Target, antibiotic biosynthesis monooxygenase from Actinomycetes: MTVIYRVDKFVVPEQARDQFWTNVRWTHSVLRSQPGFLDDVLLEKQSGPGRFNIVTIVRWSSTDDLTAAGTAVEKAHHAAAFQPAEFFRSAGIEADLGNYIAAQP

Starting nanobody binder, numbered sequentially: QVKLEESGGGLVQAGGSLRLSCAASGSTSSLVLMGWFRQAPGKEREFVADILLENDSAYYADSVKGRFTIYRDNYKNTVYLQMNSLKPEDTAVYYCNAIEKKSKKDYWGQGTQVTVSS

The two are predicted to dock like this:
């Protein structure tokens, strides 16, 4: 079994912060209800020179479960007429999305 | 618009129990998530628990897991927080929160005080 780490990094402007977290709370509530969800960590930068000020991490038991959860979120967003890409664009939010596995250096 | 009214707060001794209620009124069919936050004096507001209205999936902060239970009644417009085995550190103003799907807007109640004495 290979645990998959979905890591999303964001540059969120101050004026978009509350709306961003509201969306994350909803989206992660959907993710937590999906098969294969292991845990999530929601991070806000306390210090340091990096440009991303928010990072969210979700661990999945398999790639298949991650993919199915993505479909469930898209379905929930569609049913609510919510377009995440449009929200990010209009709010000036930059996103860097990726799936990772634990490294064995 | 949506209005949230909390009730059920009060004074209780350590080890006791309280049940908070959050009644939602107005355009409630658009709500997707309801939950509870709390704020103690001099501290930041912190998450307590929430419930996904689609399927009643509940999620809890580590500090309350196993002691608090969030659930809904048959009317689906009222969310409860059953708080058992209360500790002095649970003393706070408890706020109901709800998220509306279309506007990405959330709503907050006015808060209800919970005080746990030793």

All structures and outcomes here are a model's predictions and have not been verified by experiment.

## Design 1

L33->E and N97->D were made together. In the binder, CDR1's L33 had packed against target R25 and S29, and CDR3's N97 had hydrogen-bonded to R25. Predicted affinity fell sharply, and no reliable pose emerged. Acids might seem natural partners for an arginine, but perhaps could not replace the leucine's nonpolar packing.

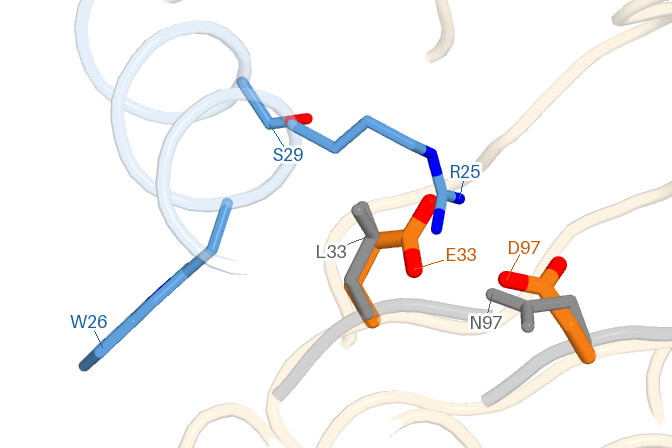
L33->E and N97->D overlaid on the parent's pose, with old side chains gray, new ones orange and target R25, W26 and S29 blue. In every panel, a dashed line is a polar contact in that particular model; the text follows the consensus of the predictions, so the two can differ.

## Design 2

L33->I altered the same leucine, while S57->R replaced a CDR2 serine resting on target S33. The design was far inferior by the score, with an uncertain placement. Isoleucine's different branching or arginine's bulk could have been responsible.

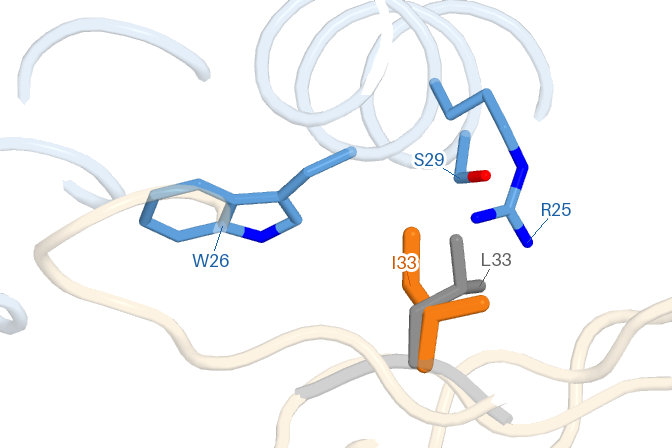
L33->I overlaid on the parent's pose near target R25, W26 and S29.

## Design 3

Y59->G removed a CDR2 ring that had packed against target R32. This was predicted to diminish binding greatly. The model found no dependable pose, suggesting that the tyrosine's broad surface helped seat the binder.

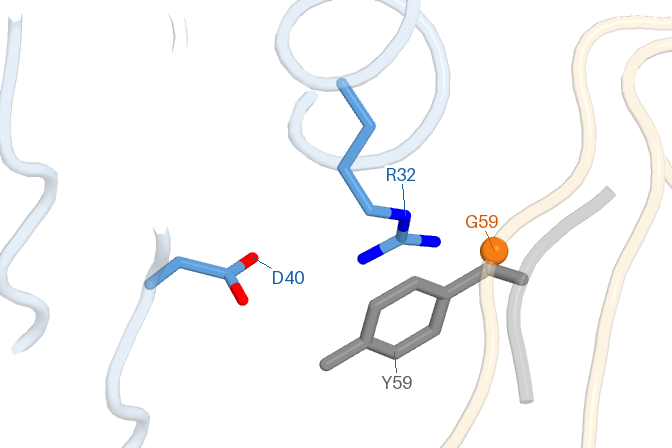
Y59->G near target R32 and D40.

## Design 4

S57->D and N97->R put charges on the binder's contacts with target S33 and R25, respectively. The pair was predicted to be strongly deleterious and left the pose unresolved. The new arginine may have repelled target R25, although neither change was tested alone.

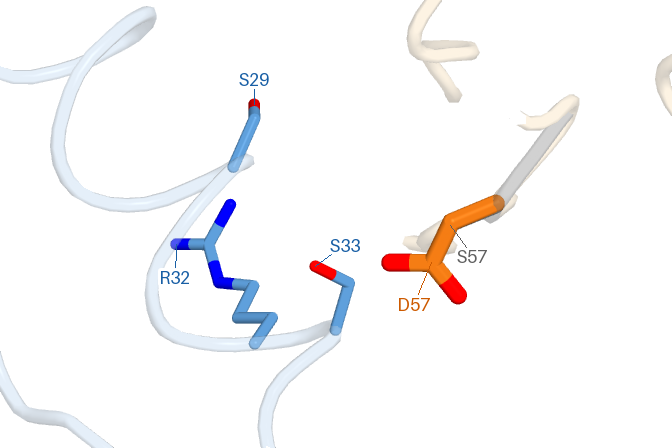
S57->D overlaid on the parent's pose near target S29, R32 and S33.

## Design 5

L52->I and S57->A both lay in CDR2, where L52 had touched target S29 and V30, and S57 had touched S33. Predicted affinity fell. No trustworthy complex was available to show whether the altered branching or the missing hydroxyl mattered.

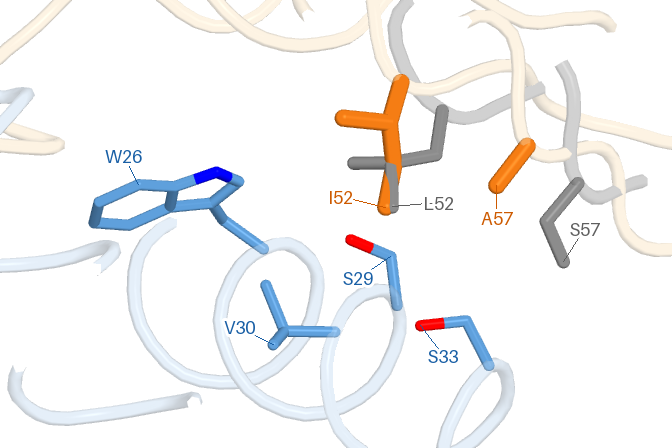
L52->I and S57->A near target W26, S29, V30 and S33.

## Design 6

S57->I enlarged the serine beside target S33, and K102->R replaced a CDR3 lysine that had only grazed target A80. By the score, the design was much inferior, and its binding mode was unclear. Crowding by the isoleucine was one possible cause.

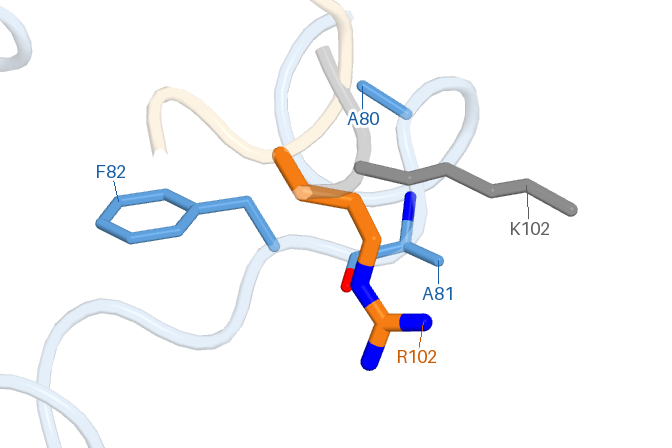
K102->R near target A80, A81 and F82.

## Design 7

L33->N made the binder's contact with target R25 and S29 polar, while D106->L replaced a CDR3 acid that had brushed target T22. Together they were predicted to diminish binding severely. No convincing pose remained, possibly because asparagine offered less nonpolar surface than L33 had.

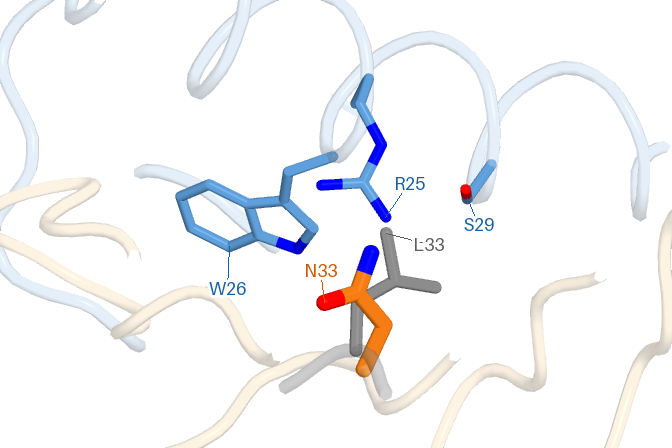
L33->N overlaid on the parent's pose near target R25, W26 and S29.

## Design 8

I99->E changed a CDR3 residue that had packed against target T22 and R25. Predicted affinity dropped steeply, and the binder could not be placed reliably. The isoleucine probably covered the hydrocarbon parts of those side chains, where a carboxylate would be costly to bury.

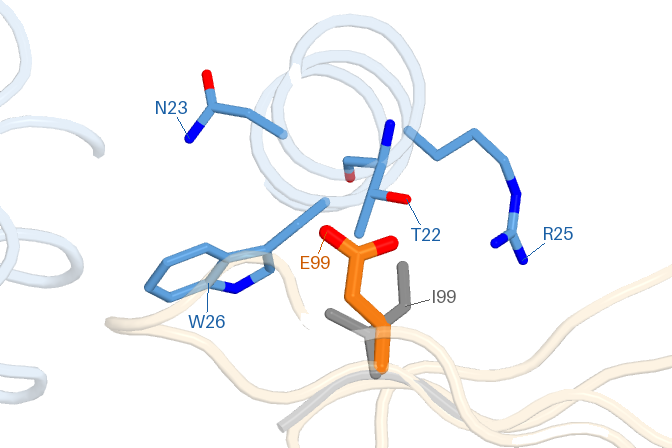
I99->E overlaid on the parent's pose near target T22, R25 and W26.

## Design 9

S57->P and Y59->H changed the CDR2 contacts with target S33 and R32. The result was inferior by the score. Binder P57 still touched S33, while H59 packed against R32 and S33 and hydrogen-bonded to their backbone. Binder L33 also reached target W26. These added contacts did not explain the decline.

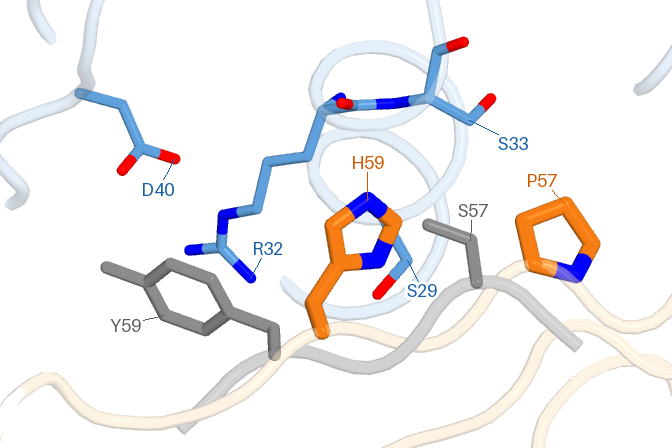
Y59->H and S57->P near target S29, R32, S33 and D40.

## Design 10

I99->F put an aromatic ring where isoleucine had met target T22 and R25. The change was predicted to be highly deleterious, and no clear pose was found. Since glutamate had also fared poorly, the site seemed to need a compact aliphatic shape as well as nonpolar character.

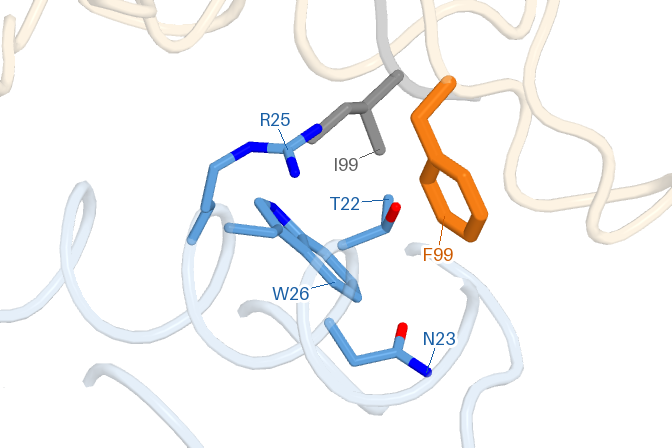
I99->F near target T22, R25 and W26.

## Design 11

Y59->E and N97->D introduced acids at the binder's contacts with target R32 and R25. Predicted affinity fell a long way. With no credible pose, there was no evidence of salt bridges, and losing the tyrosine ring may again have been costly.

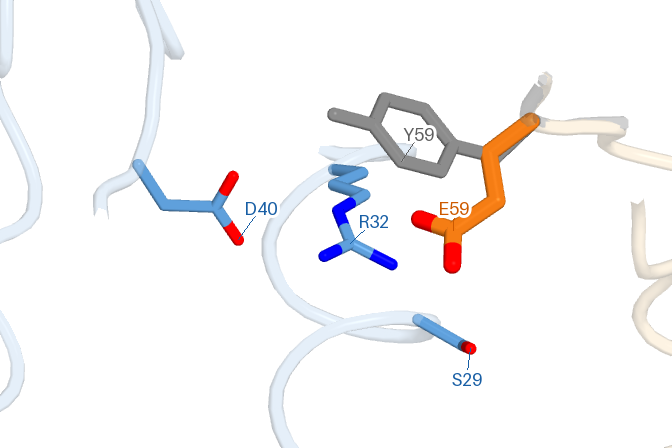
Y59->E overlaid on the parent's pose near target S29, R32 and D40.

## Design 12

L33->E was now made alone, replacing the leucine against target R25 and S29. It was predicted to diminish binding greatly, leaving the placement in doubt. This change was thus enough to account for design 1, probably through lost leucine packing, and the effect of N97->D remained unknown.

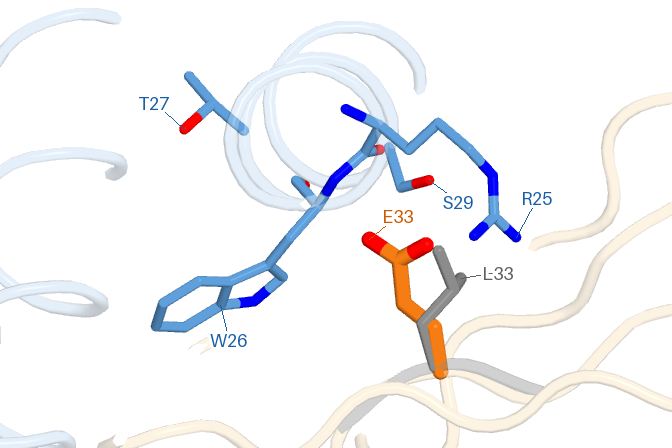
L33->E overlaid on the parent's pose near target R25, W26 and S29.

## Design 13

S57->N lengthened the side chain at target S33, and I99->E replaced the isoleucine against target T22 and R25. The design was far inferior by the score and lacked a reliable pose. I99->E had done similar harm alone, so little could be inferred about the asparagine.

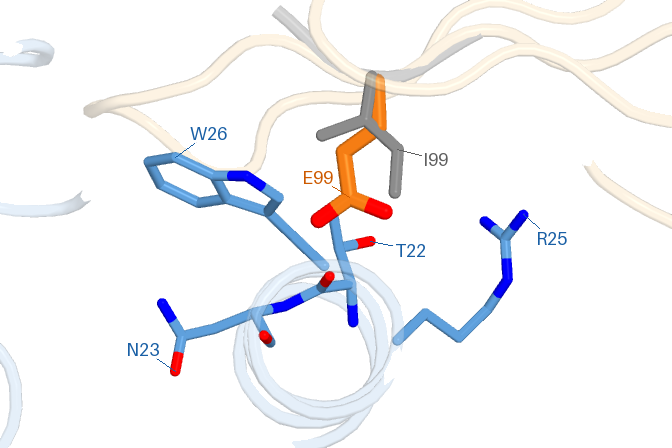
I99->E overlaid on the parent's pose near target T22, N23, R25 and W26.

## Design 14

K102->R was tested alone, at the lysine that had skimmed target A80. It was predicted to be roughly neutral, and the starting design remained the parent. The arginine packed against target A81, apparently a peripheral contact. This pointed to S57->I as the likelier problem in design 6.

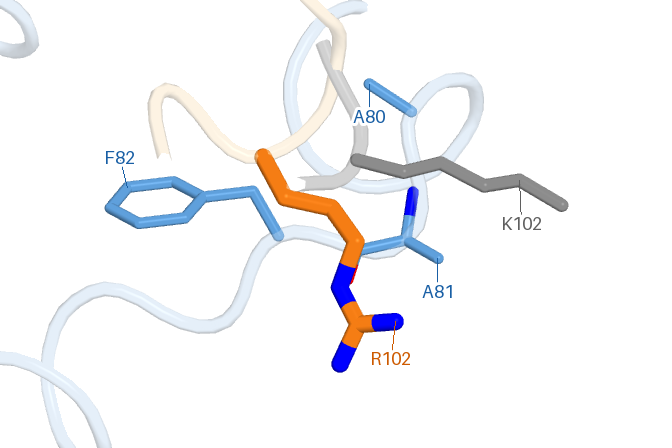
K102->R beside target A80, A81 and F82.

## Design 15

K104->P replaced a CDR3 lysine lying against target F82. Predicted affinity rose, and this design became the parent. The proline kept F82 and added packing against target T22 and N23, while the backbone of binder S103 gained a hydrogen bond to target Q19. The ring may have stiffened the loop and brought it closer to the target helix.

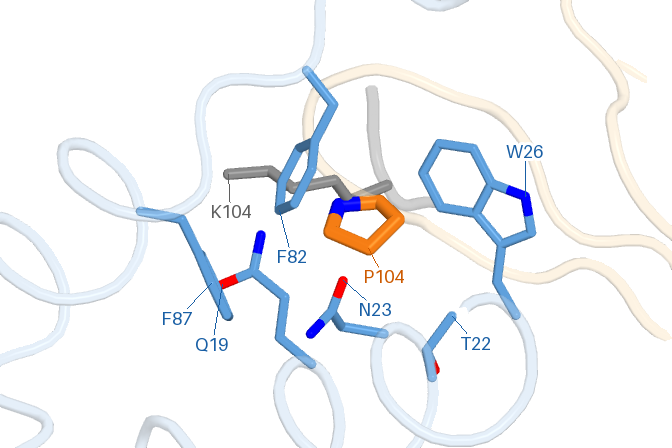
K104->P near target Q19, T22, N23, W26 and F82.

## Design 16

V32->I and D56->G were added to the parent carrying P104. In CDR1, V32 had packed against target W26, while D56 in CDR2 had made no lasting contact. The pair was predicted to boost binding greatly and was kept.

The binder shifted, with I32 now against target S29 and G56 still making no stable contact. Binder D50 gained salt bridges to target R25 and R32, and L33 packed against R25. Binder L33, L52 and Y59 lost their contacts with target S29, V30 and R32, respectively. The larger isoleucine or the flexible glycine may have allowed this rearrangement, but their contributions were not separated.

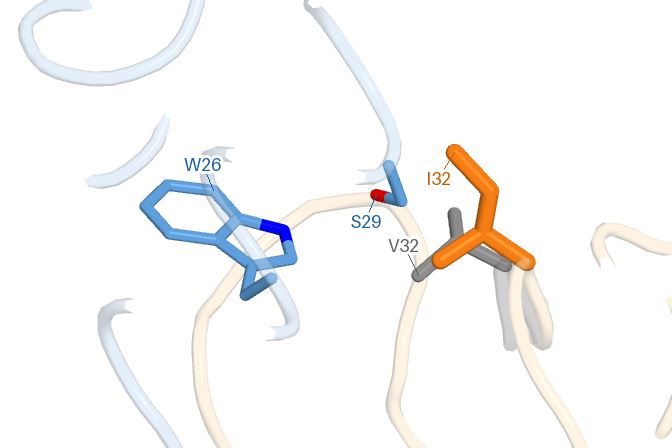
V32->I near target W26 and S29, with the old binder overlaid on the new pose.

## Final design

Design 16 was the best overall, far superior to the start by the score, with a confidently modelled interface. It carried V32->I, D56->G and K104->P.

Final sequence: QVKLEESGGGLVQAGGSLRLSCAASGSTSSLILMGWFRQAPGKEREFVADILLENGSAYYADSVKGRFTIYRDNYKNTVYLQMNSLKPEDTAVYYCNAIEKKSPKDYWGQGTQVTVSS

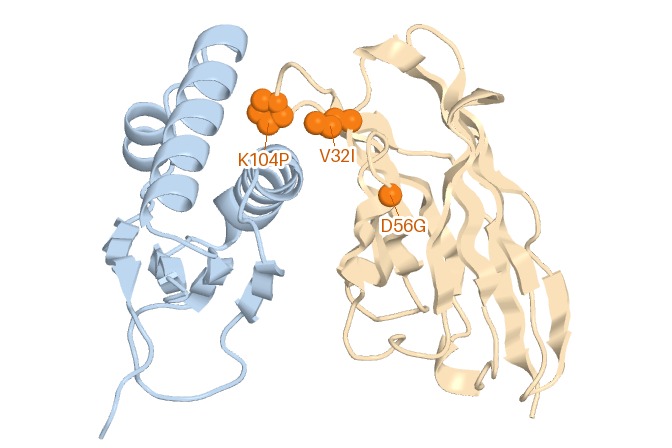
The final complex, with the target pale blue, the binder pale orange and side chains that differ from the start as orange spheres.

## What the predictions favor

The final interface centered on the target's helical surface from T22 to S33. Target R25 was met by nonpolar packing from binder L33, F37 and I99, a hydrogen bond from N97 and a salt bridge from D50, which also reached R32. Target W26 packed against binder I99 and P104 and hydrogen-bonded to the CDR3 backbone. Binder I32 and L52 covered target S29, S57 hydrogen-bonded to R32, and Y59 lay on strand residues D40, V41 and L42. Binder R45, E54 and D106 added polar links to target D18, S33 and T22, respectively.

The predictions favor leucine at binder position 33, isoleucine at 99, tyrosine at 59, proline at 104, and I32 together with G56. Position 102 accepted either lysine or arginine. Keeping L52, S57 and N97 appears prudent, though they were changed only in pairs. The predictions argue against an acid at 33 or 99, phenylalanine at 99 and glycine at 59. The target's arginines appeared best served by a well-placed acid at 50, with the surrounding packing left intact.